Engineer: The surface this minibinder covers is a mostly helical patch on a competence protein from Bacillaceae, where aromatic and aliphatic side chains lie among charged and polar ones.

The target sequence is MEQTMRAVYRVSANTMAILPAAQGSIIYERNQTVVHCREKPLHIIRRSCLDGGSSLEGRLDAVRYKTKLARKLPIPINMEENWFAFPTAGLRDHDCCWVFYQHIDSVVASQGEGCHIYFRDQQMIAVKKSLYTLHRQLQRTGWIMSLFLIR

The starting binder is NKELLKKTRKMIKLLKQLLRHHKEDTKEFKALGPQGDNPDDTEEDDKFRAAFMEKVKRVLAQLQALEAAQQ

Modelled complex:
């Protein structure tokens, strides 16, 4: 079965995770929808920031300023809708995934190396990062969200 | 009125999720210890987490009171 590859993907309320693929990205959405896109994950994220009215780089600078954190920074994607995303690795890492915090239910160790991230609709993705790394990113994202939303 | 209540309930759900994740993360940090370096793991970071958690609890309590007043 041939799947249609989209040239452009725009992040929506249904976007749960954006994973790198050999030819761009695989996007997991709610309701068991999987989208294939020619654009790499970072390009999709960068567009989502611009659609929201500011550059990715500016948002990274704001997070650095508020938190003293240096690498793998979670960022606000849409503050009105509470969409915050975090990278699983450095932004130039071939294995870097972007995960949307509002959709996450839990993180568990896999049998091999890495973890499974379960979403609230019971879908899951595999991430080649330690359980410690993922829990750190979850904690960072929750803290950053409170800094931007609660003030 | 209905829009405010809807937003209040959404935020309550989000803050409960934040508190649950924080509790789970703290448990895992204690059990695992650092397994990849993270230069932000300091005593100052622990203090920020404690303050963050107390702020989240206060805001959650305020939202729950607001929800109750509107039912």
């Amino acid at each position: 079965m041939e799947q249609t590859m989209r040239a452009v993907y725009r992040v929506s309320a249904n976007t749960m995770a954006i994973l790198p693929a050999a030819q761009g990205s695989i996007i997991y959405e709610r309701n068991q929808t999987v989208v294939h896109c020619r654009e790499k994950p970072l390009h999709i994220i960068r567009r989502s920031c611009l659609d929201g009215g500011s550059s990715l780089e500016g948002r990274l600078d704001a997070v650095r300023y508020k938190t003293k954190l240096a690498r793998k920074l979670p960022i606000p994607i849409n503050m009105e809708e509470n969409w915050f995303a975090f990278p699983t690795a450095g932004l130039r890492d071939h294995d870097c995934c972007w995960v949307f915090y509002q959709h996450i239910d839990s993180v568990v160790a896999s049998q091999g190396e890495g973890c499974h991230i379960y979403f609230r609709d019971q879908q899951m993705i595999a991430v080649k990062k330690s359980l410690y790394t993922l829990h750190r990113q979850l904690q960072r994202t929750g803290w950053i969200m409170s800094l931007f939303l609660i003030r | 009125n209905k829009e405010l209540l809807k937003k209040t309930r959404k935020m309550i759900k989000l803050l409960k999720q934040l508190l649950r994740h924080h509790k789970e993360d703290t448990k895992e940090f204690k059990a695992l210890g650092p397994q990849g370096d993270n230069p932000d793991d300091t005593e100052e970071d622990d203090k920020f987490r404690a303050a963050f958690m107390e702020k989240v609890k206060r805001v959650l309590a305020q939202l729950q009171a607001l929800e109750a007043a509107q039912q």

How do they meet?

Analyst: The binder's first helix runs across target Tyr101, Tyr132, His135 and Gln139. A loop passes target Arg136 and Arg140, and the second helix covers target Trp143. All the structures and outcomes here are computed predictions, with no experiment behind them.

Engineer: What does H22L+P34W do, in the first helix and the loop?

Analyst: Predicted affinity falls. Binder His22 hydrogen-bonds to target Gln139, which leucine's side chain cannot do, while binder Pro34 only grazes target Tyr132. The variant has no reliable placement, so its contacts are unknown, and neither substitution can be blamed alone.

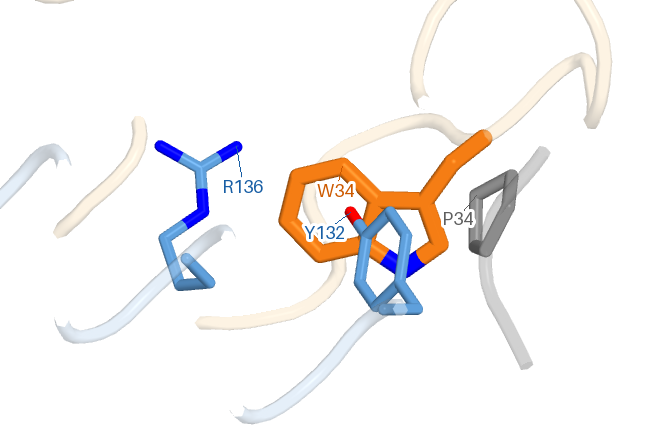
P34W overlaid on the parent pose, with the old side chain gray, the new one orange, and target Tyr132 and Arg136 blue. Each close-up shows one of several predicted models, with close polar atoms joined by dashes; the discussion ignores those that don't recur across predictions.

Engineer: And L15A+F52Y, one in each helix?

Analyst: The pair is predicted to be deleterious. Binder Leu15 brushes target Ile150, and binder Phe52 rests against target Trp143 and Ser146. Either the shorter side chain or the added hydroxyl might disturb packing, but the new pose is too uncertain to tell.

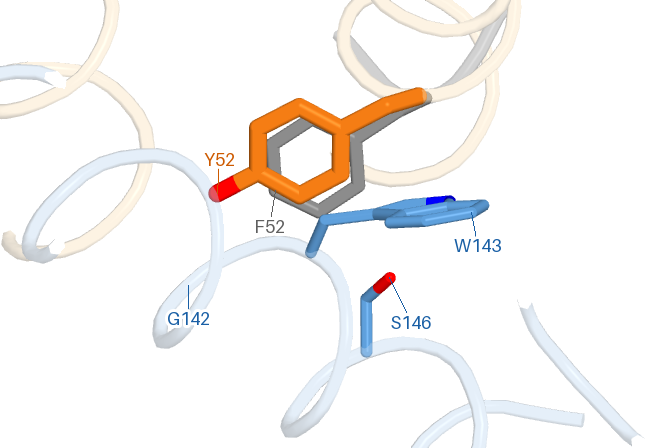
F52Y beside target Gly142, Trp143 and Ser146.

Engineer: What about R49L in the second helix?

Analyst: Computed binding goes down. Binder Arg49 lies against target Gln139, near the like charge of target Arg136. Leucine would remove that repulsion, yet no dependable pose emerges, leaving the loss unexplained.

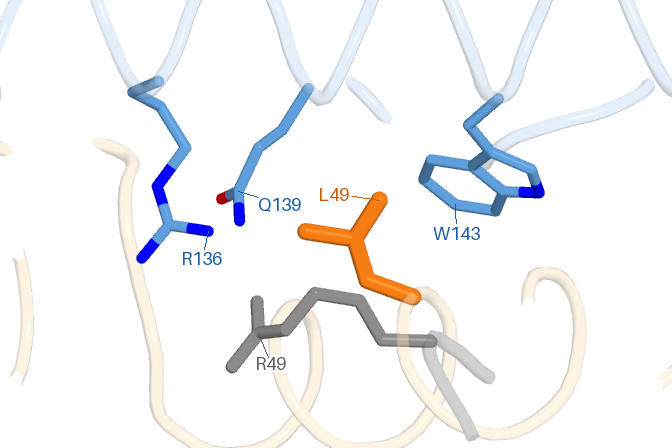
R49L with target Arg136, Gln139 and Trp143.

Engineer: How does K10F fare, early in the first helix?

Analyst: It lowers predicted affinity. Binder Lys10 forms a salt bridge with target Glu81, which phenylalanine cannot replace. That is a plausible cause, though the variant cannot be placed with confidence.

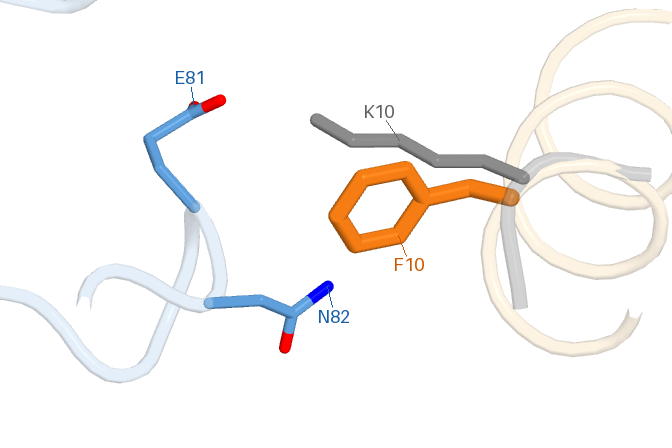
K10F overlaid on the parent pose, near target Glu81 and Asn82.

Engineer: What happens with R20P+F29W, both in that helix?

Analyst: This design is predicted to be deleterious. Binder Arg20 makes a salt bridge and a backbone hydrogen bond with target Asp105, and binder Phe29 nestles among target Tyr132, His135, Arg136 and Gln139. Proline tends to break helices and tryptophan adds bulk, but without a trustworthy pose either could be responsible.

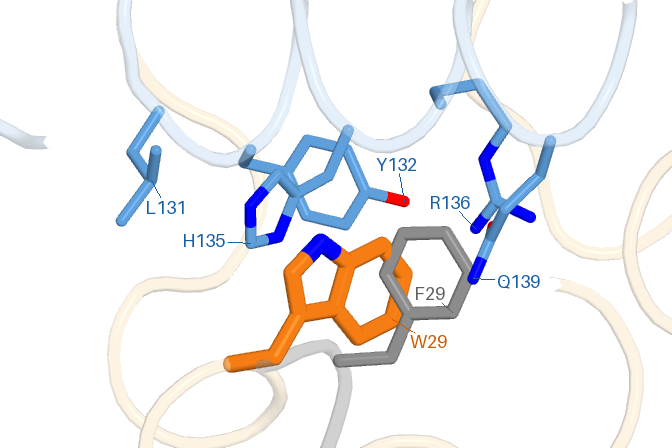
F29W among target Tyr132, His135, Arg136 and Gln139.

Engineer: And D25S, between those positions?

Analyst: Predicted affinity rises sharply. Binder Asp25 hydrogen-bonds to target His135 and the Gln139 backbone, and presses against Leu138. Serine keeps the His135 bond and still touches Gln139. Binder His21 now reaches target Leu138, and binder Gln17 bonds to the backbone of target Gln102. A small, neutral side chain probably costs less to bury here than a carboxylate. This design becomes the parent sequence.

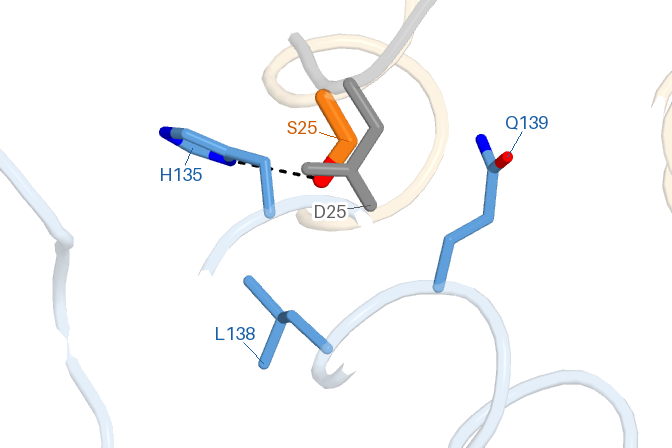
D25S against target His135, Leu138 and Gln139.

Engineer: On that parent, what does L14A+R49F do?

Analyst: It is predicted to be neutral. Alanine gives up most of binder Leu14's packing with target Asn82 and Met145. Phenylalanine trades the hydrogen bond that binder Arg49 now makes to target Gln139 for packing against Gln139 and Trp143, and binder Thr26 also loses its bond to Gln139. Gains and losses may cancel.

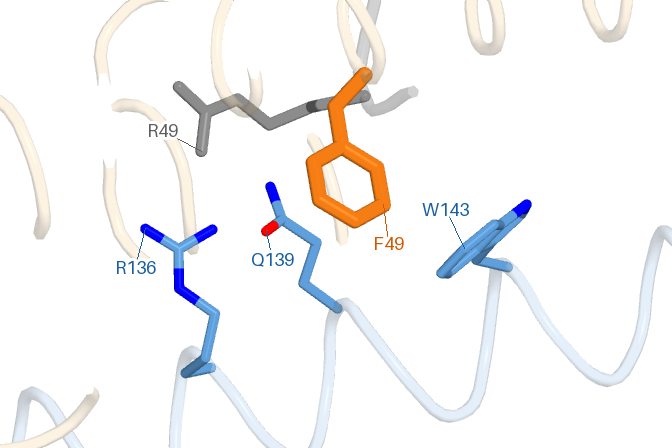
R49F near target Arg136, Gln139 and Trp143.

Engineer: What about R20Y alone?

Analyst: Computed binding holds steady. Tyrosine loses the salt bridge and backbone bond to target Asp105, while contacts appear elsewhere, including binder Asp45 with target Arg136. Those may compensate, or the bridge may contribute little.

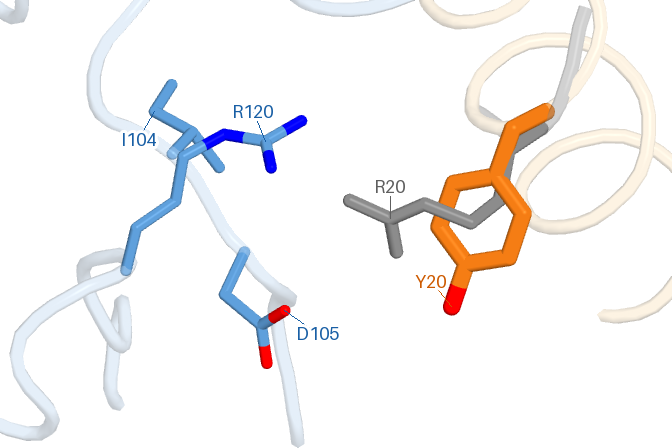
R20Y beside target Ile104, Asp105 and Arg120.

Engineer: Q17N+E28D shortens two first-helix side chains. What follows?

Analyst: Predicted affinity stays about level. Binder Gln17 bonds to the target backbone at Tyr101, Gln102 and Ile104, whereas asparagine bonds to target Arg120. Binder Asp28 keeps glutamate's contact with target His135 and adds a hydrogen bond. It looks like an even exchange of polar contacts.

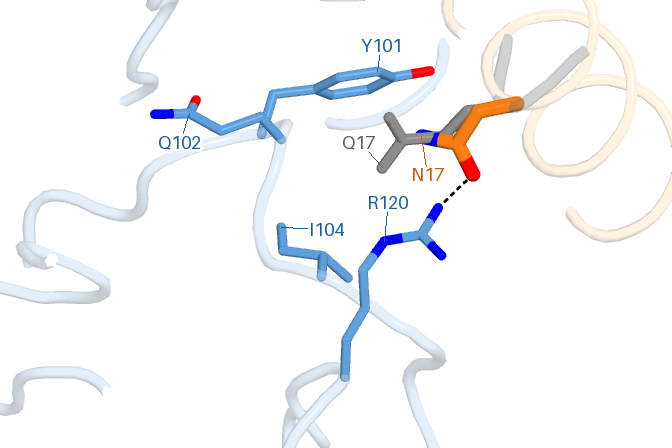
Q17N with target Tyr101, Gln102, Ile104 and Arg120.

Engineer: And E24F, also in the first helix?

Analyst: Computed binding goes down. Binder Glu24 hardly reaches target Asp105, and phenylalanine settles against target His135. However, binder His21 loses contact with target Asp105, and binder Thr26 loses its bond to target Gln139. The ring may win its contact by displacing its neighbours.

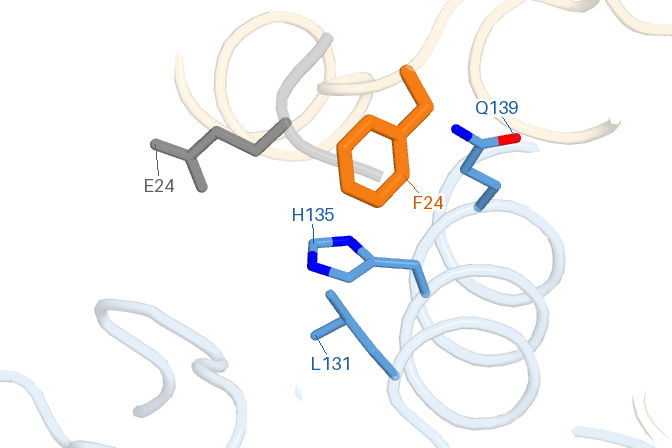
E24F near target Leu131, His135 and Gln139, with the parent binder overlaid on the new pose.

Engineer: How does Q35N do in the loop?

Analyst: The substitution is predicted to be neutral. Binder Gln35 leans on target Tyr132, and the shorter asparagine only skims it, suggesting that this contact matters little.

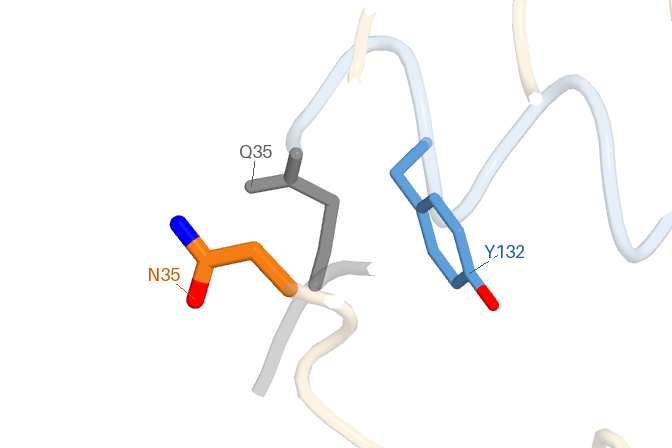
Q35N beside target Tyr132.

Engineer: What about F29D+Q35G?

Analyst: Predicted affinity falls steeply. Binder Asp29 touches target Tyr132 and bonds to His135, but lacks phenylalanine's packing with Arg136 and Gln139. Glycine nearly lets go of Tyr132, and binder His22 loses its bond to target Gln139. Since Q35N is tolerated, a charge replacing the ring is the likelier cause, though glycine could also loosen the loop.

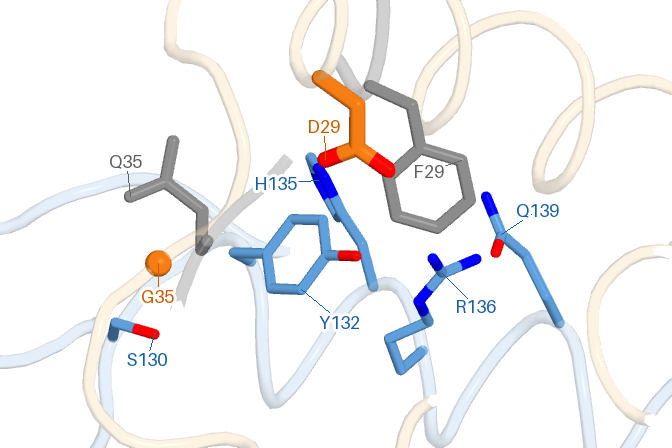
F29D+Q35G with target Tyr132, His135, Arg136 and Gln139.

Engineer: And H21R+Q35Y?

Analyst: Computed binding is essentially unchanged. Like binder His21, arginine contacts target Tyr101 and bonds to the Ile104 backbone, but it drops Asp105 and Leu138 and brings positive charge near target Arg120. Binder Tyr35 preserves the contact with target Tyr132. A new salt bridge from binder Asp45 to target Arg140 may offset the losses.

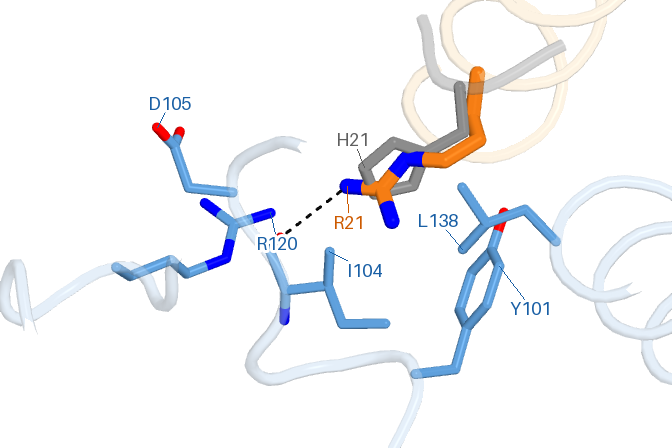
H21R among target Tyr101, Ile104, Asp105, Arg120 and Leu138.

Engineer: What does L14N+F29M give?

Analyst: No real change in predicted affinity. Binder Asn14 hydrogen-bonds to target Asn82 but leaves Met145. Binder Met29 covers target Tyr132, His135 and Arg136, missing only Gln139, so a flexible nonpolar chain seems able to stand in for the ring.

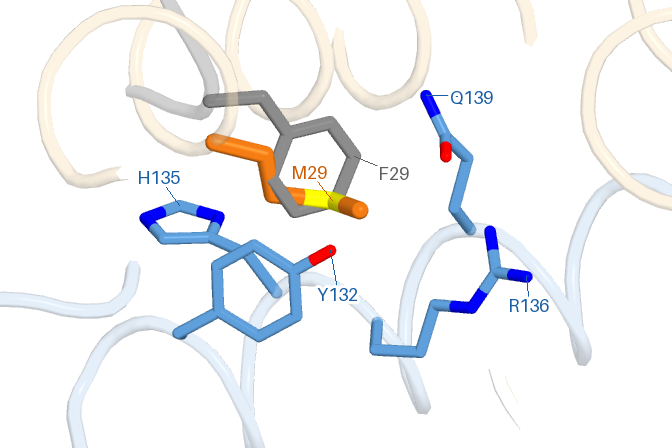
F29M against target Tyr132, His135, Arg136 and Gln139.

Engineer: How about D41G in the loop?

Analyst: It is predicted to be neutral. Binder Asp41 has a hydrogen bond to target Tyr132 and a salt bridge with Arg140, while glycine retains only a faint touch on target Arg136. The contacts don't explain why this costs so little.

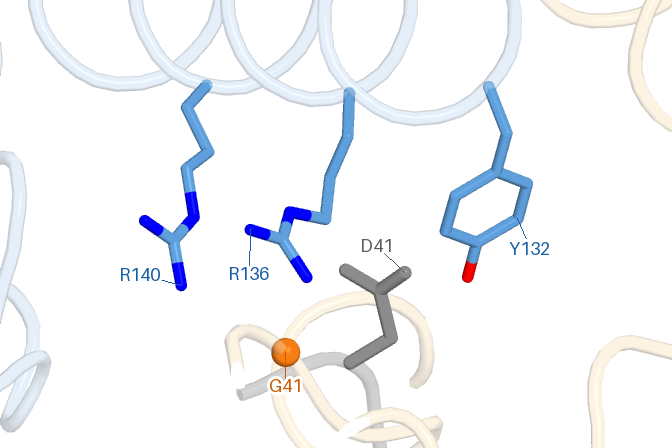
D41G near target Tyr132, Arg136 and Arg140.

Engineer: And L18F+F29R, both in the first helix?

Analyst: Computed binding goes down by a large margin. Binder Phe18 keeps leucine's contact with target Gly142 and adds Trp143. Binder Arg29 hydrogen-bonds to target Tyr132 and Gln139, but puts its charge beside Arg136. Repulsion there, or crowding at binder position 18, may outweigh the added bonds.

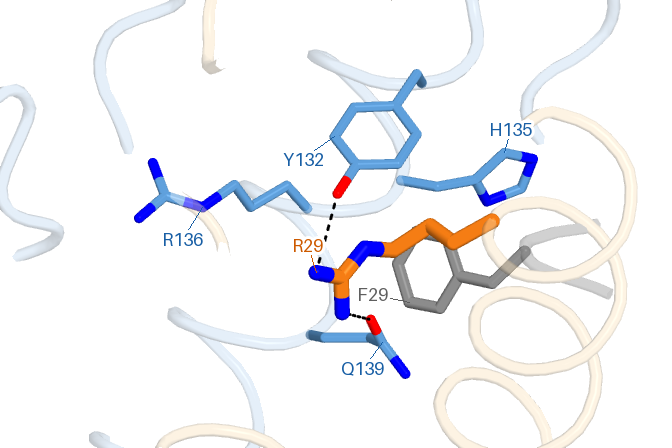
F29R with target Tyr132, His135, Arg136 and Gln139.

Engineer: What happens with L14Y+F29V?

Analyst: The pair is predicted to be beneficial. Binder Tyr14 stays on target Asn82 but leaves Met145, and binder Val29 holds target Tyr132, His135 and Arg136 without Gln139. In the second helix, binder Asp46 gains a salt bridge with target Arg136, and binder Met53 meets target Trp143. Some first-helix contacts go, so the benefit may come from the binder reseating, and neither substitution can take sole credit. Both join D25S in the parent sequence.

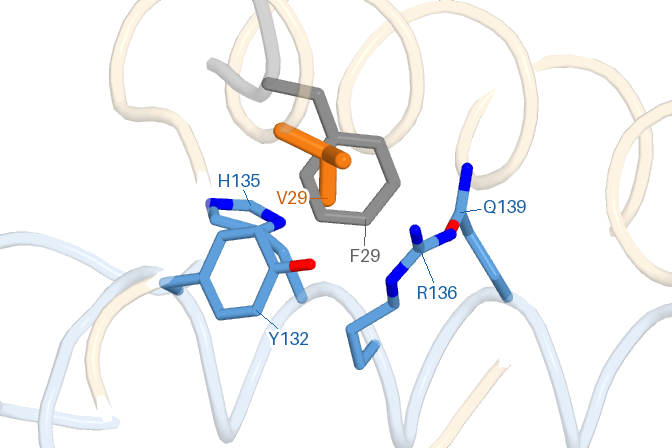
F29V beside target Tyr132, His135, Arg136 and Gln139.

Engineer: And L18A+D45V, one in each helix?

Analyst: Predicted affinity rises. In this parent, binder Leu18 lies against target Tyr101, Met145 and Ser146, whereas alanine sits over Gly142. Binder Asp45 scarcely meets target Thr67 and Leu69, while valine packs against Leu69 and Trp143. A closer helix fit and added nonpolar contact are both plausible, though their shares cannot be separated. Both substitutions carry forward.

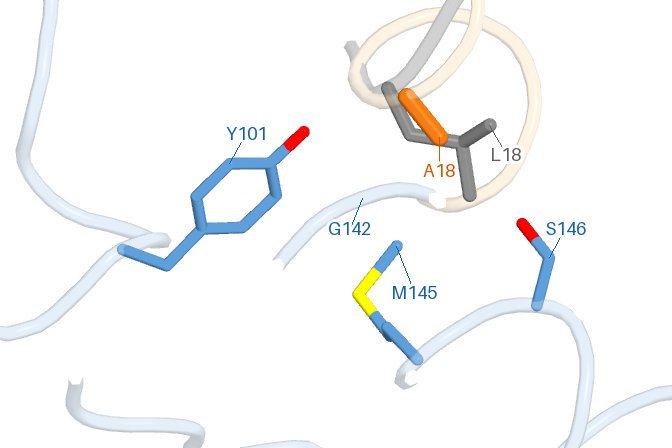
L18A with target Tyr101, Gly142, Met145 and Ser146.

Engineer: Which design ranks highest overall?

Analyst: The one carrying L14Y+L18A+D25S+F29V+D45V, with predicted binding far above the start and a confidently modelled interface.

Its sequence is NKELLKKTRKMIKYLKQALRHHKESTKEVKALGPQGDNPDDTEEVDKFRAAFMEKVKRVLAQLQALEAAQQ

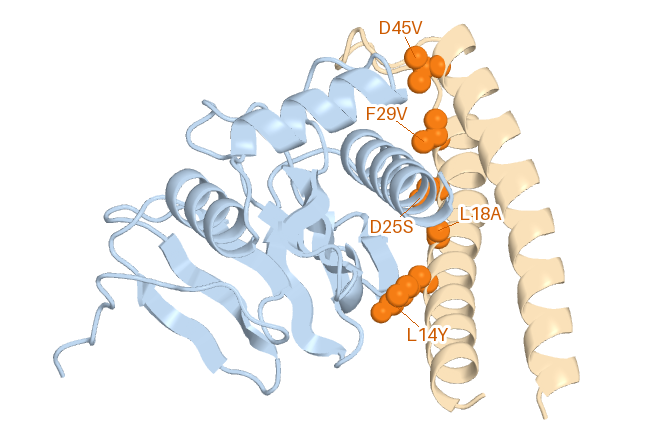
The whole complex, with the target pale blue, the binder pale orange and the side chains of L14Y+L18A+D25S+F29V+D45V as orange spheres.

Engineer: What does this target want from a binder?

Analyst: The predictions favor a small, neutral hydrogen-bonding side chain at binder position 25, facing target His135. Serine there is the only gain traced to a single substitution. They also favor a nonpolar residue at binder position 29, against target Tyr132, His135 and Arg136. Valine, methionine and phenylalanine all fit, although every change there comes paired with another.

The top design places binder Tyr14 on target Asn82 and binder Ala18 over target Gly142. Binder Val45, Phe48, Phe52 and Met53 form a nonpolar cover for target Trp143. Binder positions 20, 35 and 41 each tolerate a substitution that sheds contacts, so they seem less demanding.

The predictions argue against either charge at binder position 29 and against phenylalanine at 24. On the starting sequence, they also disfavor K10F, R49L and the pair that puts proline in the first helix. An added ring contact or hydrogen bond does not ensure better predicted binding, so judge each side chain by its size, its charge and what happens to its neighbours.